# Designing a minibinder for a DUF5615 protein

The target is a DUF5615 domain-containing protein from Bacteroidota.

Target sequence: MVLADEGLNGKIVAGLRKQNIEVTWILEEAPGISDKEVIEYAKSSNQILITEDKDFGEWVFAHKVEEVTIVFLRYEKDDYAKIFDFLLKLIKSLLKAGKSSQHEFITINKNKVRRRFI

Starting binder: SRIKDVELELKKLGGDYYLLKIVYLIEGESRKKTLLLRVLAKSADNATFEFVEHTGKESPSDFIERNLEMIKIMLDKLKNN

A model of the two together, with the target as the first chain:
Amino acid sequence: MVLADEGLNGKIVAGLRKQNIEVTWILEEAPGISDKEVIEYAKSSNQILITEDKDFGEWVFAHKVEEVTIVFLRYEKDDYAKIFDFLLKLIKSLLKAGKSSQHEFITINKNKVRRRFI
Amino acid sequence: SRIKDVELELKKLGGDYYLLKIVYLIEGESRKKTLLLRVLAKSADNATFEFVEHTGKESPSDFIERNLEMIKIMLDKLKNN
Repeated sequence: MVLADEGLNGKIVAGLRKQNIEVTWILEEAPGISDKEVIEYAKSSNQILITEDKDFGEWVFAHKVEEVTIVFLRYEKDDYAKIFDFLLKLIKSLLKAGKSSQHEFITINKNKVRRRFI
Repeated sequence: SRIKDVELELKKLGGDYYLLKIVYLIEGESRKKTLLLRVLAKSADNATFEFVEHTGKESPSDFIERNLEMIKIMLDKLKNN
């Protein structure tokens, strides 16, 4: 099960749901909560957090957030289909690995994957 | 884990050959290291790796094993483009 940040592109949320990924979307469940509250939501529910918000990412690294896996999307408008396909495969792999896997911050774009193990 | 950060980049070279660039940072060190591998992959699940270059001393096989699922995802993406 994944948690989508409030500002995540709605097409991504809809696409994941179409592929039978259970998605909790902050815009629907708890609009307006803080970045800290979103992280605590993800931790308490053991959900993978997905966001494309650059400022959120900077906050997460500055506060040395732990015990949550976060996927950061970095893509241009023209790359939507490629980044979505990549995200879908990544999410399925992370969900299959389950609770025993090490938490990490993962940044994906069309060409690269960056992993920070936490 | 001793390895703090890992960046993976995969590029198609032609046919079933790919170039995998791994840039990483060891915990407690300030300088990033680079591991460069040539990949022959008929499919995401049938890939072999050939050493090209490494500025660090960590085992290439350890990087492949630790990142294998991610590498497979990246290969599948490139093969389906």

All structures and effects described here are computed predictions, with no measurement behind them.

## The binder's first strand and helix

Trial 1: What do the charge reversals E7R, on the binder's first strand, and K77E, on its helix, do to the starting design?

Result: The modelled interaction gets much weaker, so the start remains the reference, the best design so far. There, E7 forms a salt bridge with target K112, while K77 rests against target F86 and hydrogen-bonds to the backbone of target K110. The variant cannot be placed reliably, so repulsion between R7 and target K112 is only a plausible cause.

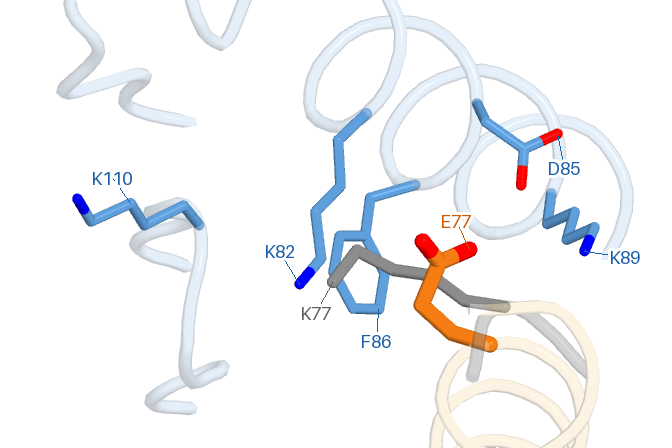
K77E near target F86 and K110, with the old side chain gray, the new one orange and target residues blue. Here and below, any dashes link polar atoms that lie close in one sampled model; the text counts only contacts that most of the models share.

Trial 2: How does the first strand respond to D5P and L8E?

Result: The pair is predicted to be strongly deleterious. In the reference, D5 forms a salt bridge with target R116, and L8 pairs backbones with target V113. No dependable binding arrangement emerges for the variant. Proline removes the charge and may distort the strand, while glutamate may sit poorly beside a valine.

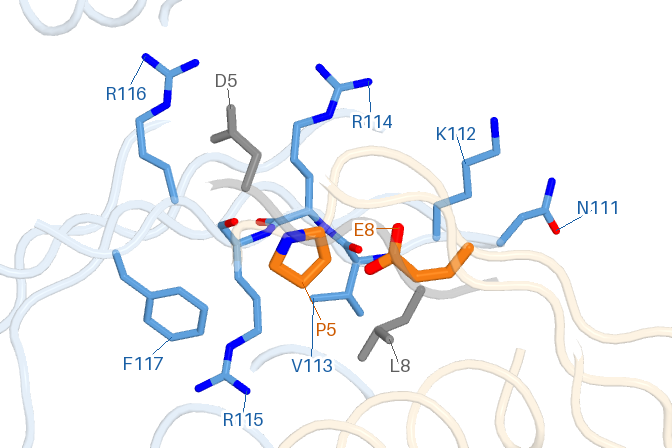
D5P and L8E laid onto the reference pose, beside target V113 and R116.

## Around the interface

Trial 3: What follows from K32Y in a loop and F63I in the helix?

Result: The modelled interface improves greatly, and this design becomes the reference. Neither original residue has a steady target contact; Y32 only grazes target R114, and I63 still has none. Elsewhere, V6 and L8 settle against target R115 and V113, and L10 gains a backbone hydrogen bond with target N111. E7 loses its packing against target K112, and N67 its hydrogen bond to target R115. The benefit may be indirect, through a better-seated strand.

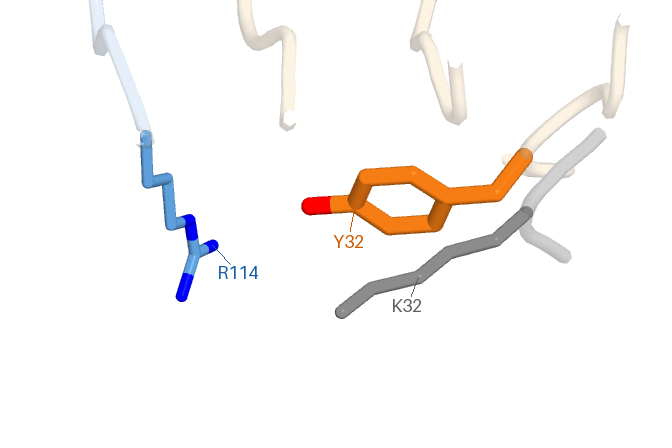
K32Y beside target R114.

Trial 4: What about smaller side chains, F51V in the fourth strand and L78A in the helix?

Result: This variant is expected to be a stronger binder, and both substitutions carry forward. Neither position makes steady contact with the target, before or after. E7 regains its packing against target K112, but the contacts do little to explain the gain.

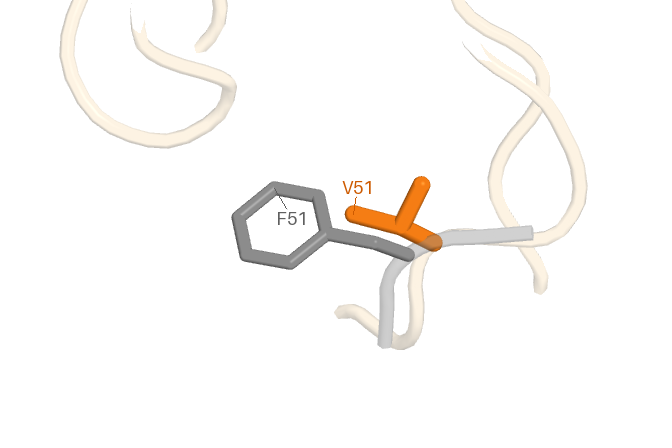
F51V, with no target residue close enough to draw.

## The strand pairing and the helix face

Trial 5: How do L10T on the first strand and M70F on the helix fare?

Result: The modelled interaction gets weaker. T10 keeps the backbone bond to target N111. F70 lies against target V113 and R115, as methionine does, and also reaches target L90, while D76 loses its packing against target K89. Perhaps the rigid ring shifts the helix, though threonine could also be responsible.

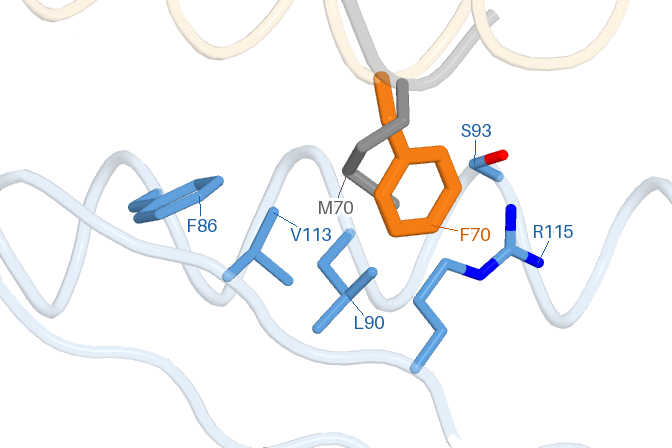
M70F among target F86, L90, V113 and R115.

Trial 6: What happens with V6E on the strand and D76E on the helix?

Result: The modelled interface deteriorates sharply. E6 keeps the backbone bond to target R115 but loses valine's packing against it. E76 still touches target K89, but the salt bridge is gone. Among other shifts, D5 trades a salt bridge with target R114 for one with target R116. Placing an acid near a basic residue is apparently not enough.

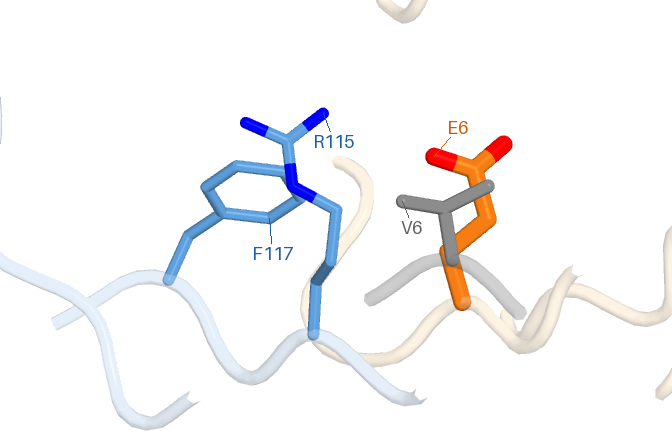
V6E beside target R115 and F117.

Trial 7: What is the effect of two first-strand substitutions, K4G and E7M?

Result: A much weaker binder is expected. In the reference, K4 hydrogen-bonds to the backbone of target F117, and E7 lies against target K112 and R114, forming a salt bridge with the lysine. The variant's position is uncertain, but methionine cannot form that bridge, and flexible glycine may loosen the strand.

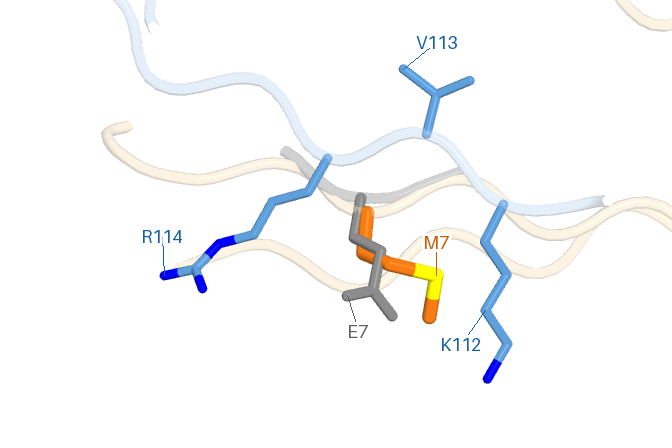
E7M near target K112, V113 and R114.

Trial 8: What do R2Q, in the opening loop, and L10S, on the strand, change?

Result: Together they are predicted to be highly deleterious. The reference has hydrogen bonds from R2 to target Q102 and from the L10 backbone to target N111; the variant has no trustworthy placement. Serine may support the strand less well than leucine, but its effect cannot be separated from losing the arginine.

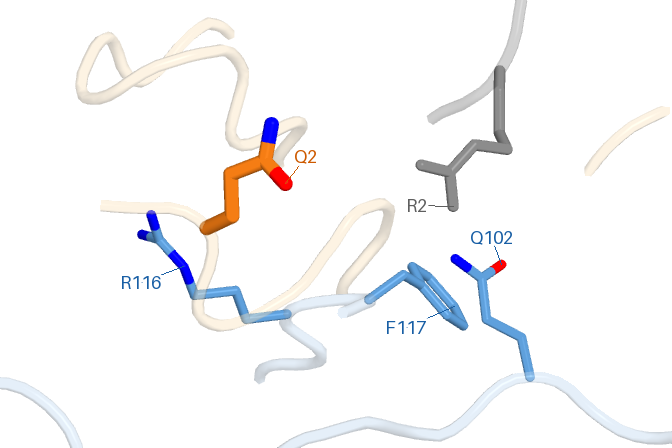
R2Q laid onto the reference pose, near target Q102, R116 and F117.

Trial 9: And R2F in that loop, with E9R on the strand?

Result: The modelled interface deteriorates. F2 gives up the hydrogen bond to target Q102. R9 rests against target K112, as glutamate does, but now brings two positive charges together. Either change could account for the loss.

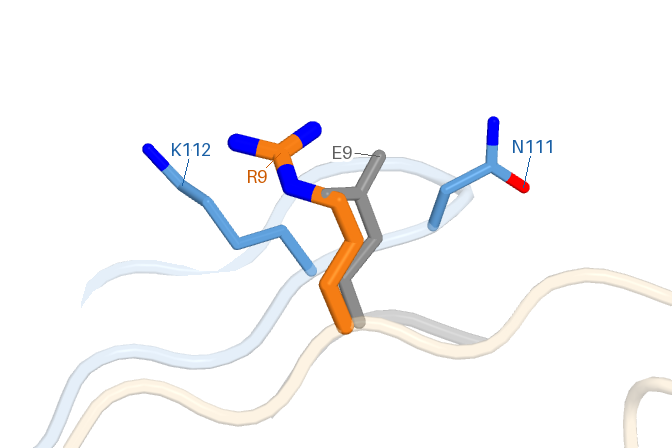
E9R beside target N111 and K112.

Trial 10: How does V6P on the strand combine with K79L on the helix?

Result: The modelled interaction becomes far weaker. Reference V6 touches target R115 and shares a backbone hydrogen bond with it, whereas K79 has no steady target partner. The variant's contacts cannot be trusted, but proline is the likelier culprit because it lacks the amide hydrogen used in strand pairing.

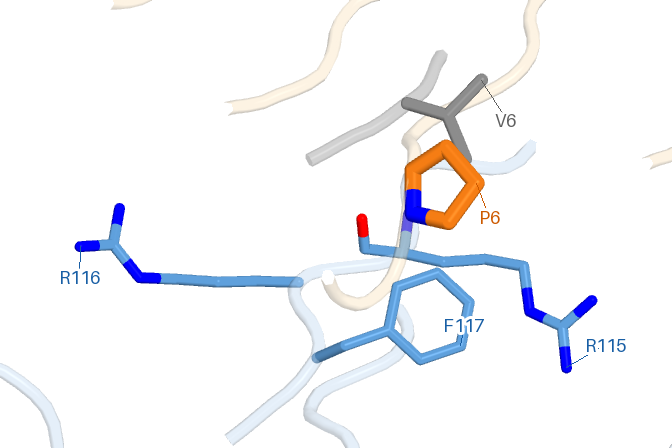
V6P laid onto the reference pose, beside target R115, R116 and F117.

## The helix near target F86 and the neighbouring strand

Trial 11: What comes of V6W on the strand and K77N on the helix?

Result: The combination is predicted to be roughly neutral, and the reference stays. W6 keeps the backbone bond to target R115 and moves its packing to target F117. N77 still touches target F86 but loses the hydrogen bond to target K110. Gains and losses may cancel.

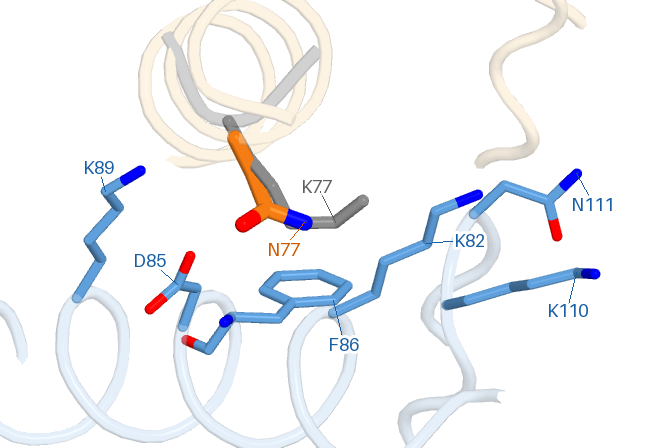
K77N near target F86 and K110.

Trial 12: What do the helix substitutions E69D and K77V bring?

Result: They are predicted to be beneficial, and both join the reference. The shorter D69 loses a hydrogen bond to target S93. V77 gives up the bond to target K110 but nestles against target K82 and D85 as well as F86, and binder N81 gains a hydrogen bond to target D85. A snug fit for valine is a reasonable explanation, though neither substitution is tested alone.

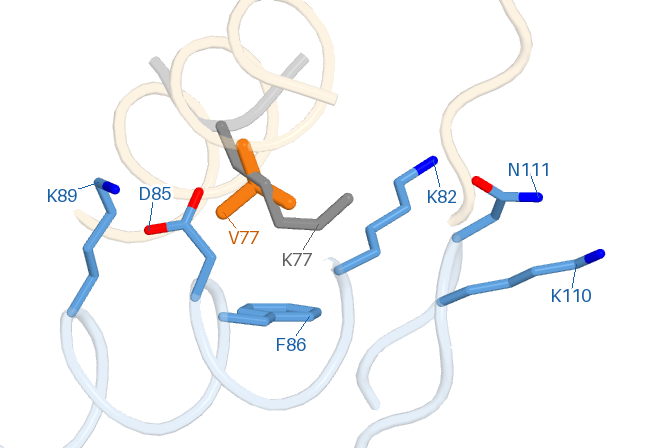
K77V beside target K82, D85 and F86.

Trial 13: How do D5R on the strand and V77Y on the helix compare with this reference?

Result: The variant is expected to be a much weaker binder. R5 loses aspartate's salt bridges to target R114 and R116 and puts a positive charge beside the latter. Y77 keeps valine's partners and adds target K110, yet L8, M70 and M74 lose packing against target V113, F86 and K112, respectively. Both repulsion and crowding may contribute.

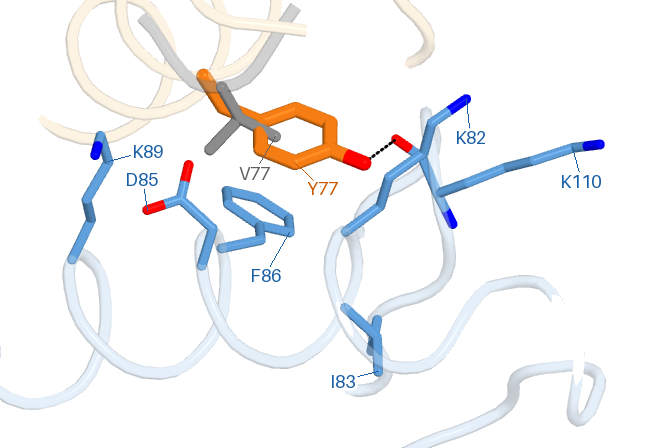
V77Y among target K82, D85, F86 and K110.

## Side chains along the paired strand

Trial 14: What happens when K4M and L8M put methionines on the strand?

Result: The modelled interaction is essentially unchanged, and neither is kept. M4 preserves the backbone bond to target F117, and M8 preserves both the backbone bond and the packing with target V113. Methionine seems an adequate stand-in at both sites.

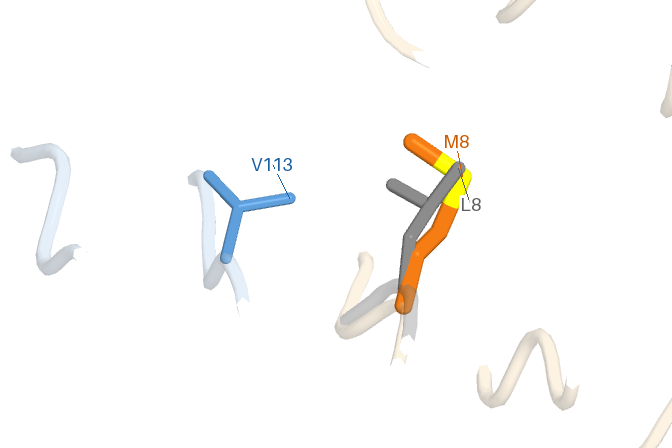
L8M beside target V113.

Trial 15: What about I3Y in the opening loop with K4T on the strand?

Result: This pair is predicted to be deleterious. Y3, like isoleucine, only brushes target F117, and T4 keeps the backbone bond to it. Farther away, D76 loses its salt bridge with target K89, but the local contacts offer no explanation.

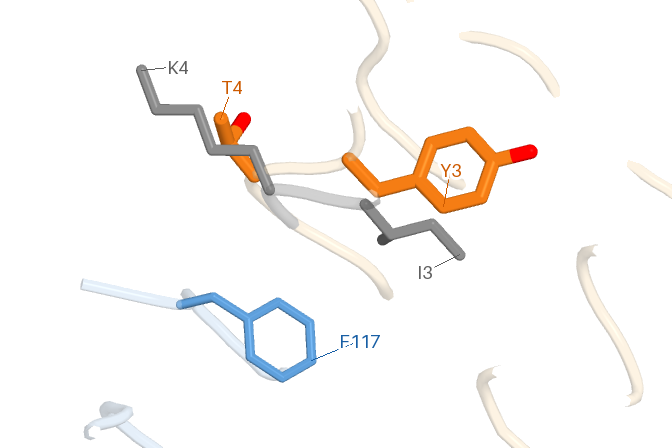
I3Y and K4T beside target F117.

Trial 16: How does the design respond to V6Q on the strand and Y32D in a loop?

Result: The modelled interface holds about level, so the reference stands. Q6 retains the backbone bond to target R115 and shifts its packing to target F117. D32 loses tyrosine's faint contact with target R114, suggesting that this contact matters little.

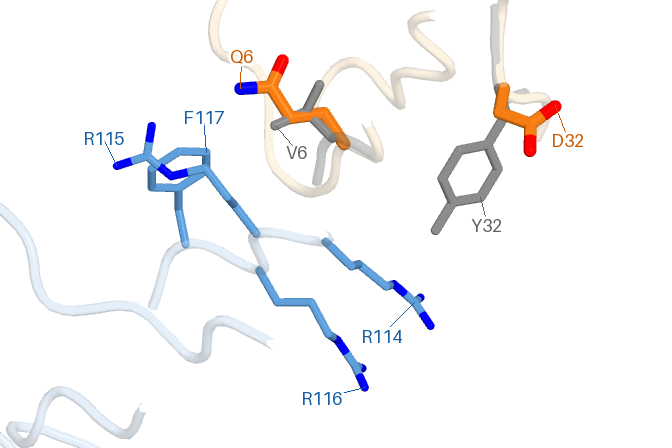
V6Q and Y32D near target R114, R115 and F117.

Trial 17: What do the adjacent strand substitutions V6E and E7F do?

Result: The modelled interaction gets much weaker. E6 again keeps its backbone bond to target R115 while losing the packing. F7 touches target R114 but loses the contact and salt bridge with target K112. L8 also stops packing against target V113, and D76 loses its bridge to target K89. Both substitutions plausibly contribute.

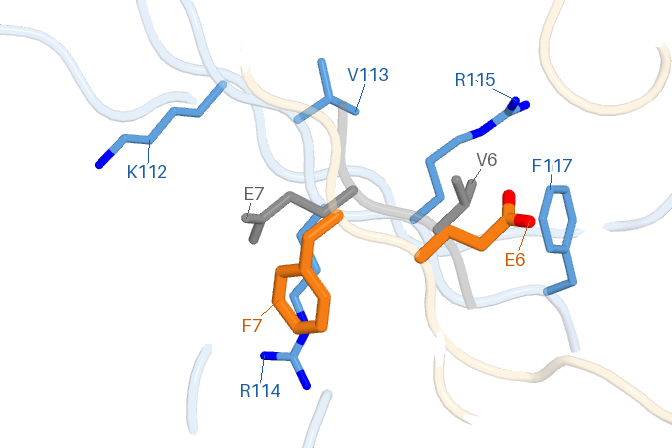
V6E and E7F near target K112, R114 and R115.

Trial 18: How do two aromatics fare, V6F on the strand and N80Y on the helix?

Result: A weaker binder is expected. F6 keeps the backbone bond to target R115 and packs against target F117 instead, while Y80 loses asparagine's glancing contacts with target D85 and K89. Salt bridges from D5 to target R114 and from D76 to target K89 disappear, although M70 gains packing. Since the larger tryptophan appears at position 6 in a neutral variant, bulk alone is an unlikely explanation.

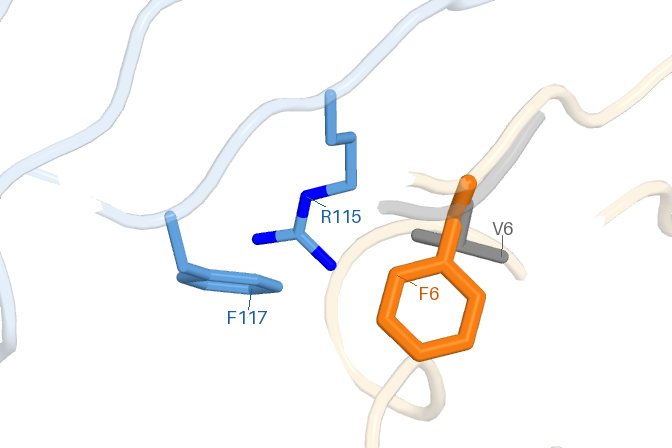
V6F beside target R115 and F117.

## The whole interface

The best design is the reference from trial 12, carrying K32Y, F51V, F63I, E69D, K77V and L78A. It is expected to be a much stronger binder than the start, and its interface is predicted with confidence.

Final binder: SRIKDVELELKKLGGDYYLLKIVYLIEGESRYKTLLLRVLAKSADNATFEVVEHTGKESPSDIIERNLDMIKIMLDVAKNN

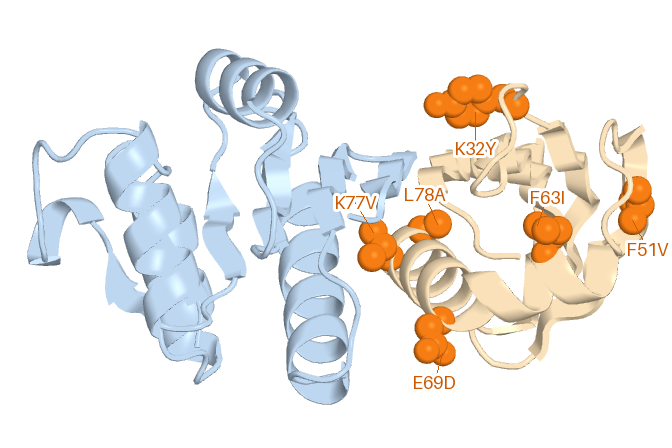
The final complex, with the target pale blue, the binder pale orange and side chains that differ from the start as orange spheres.

The predictions favor a binder strand whose positions 4, 6, 8 and 10 pair backbones with target F117, R115, V113 and N111. Between them, they favor acids: D5 for target R114 and R116, and E7 and E9 beside target K112. Valine suits position 6, where tryptophan and glutamine also seem tolerated, and position 8 takes leucine or methionine.

On the helix, the favored pattern is hydrophobic M70, I73 and M74 and a compact V77 around target F86, with D76 bridging to target K89. Residues outside the contact surface appear to matter too, perhaps by seating the strand and helix.

Because substitutions come in pairs, individual blame remains an inference. Still, the predictions favor keeping R2 and L10 and avoiding proline or glycine in the paired strand, positive charge at positions 5, 7 and 9, loss of the acid at 7, and glutamate at 6 or 8.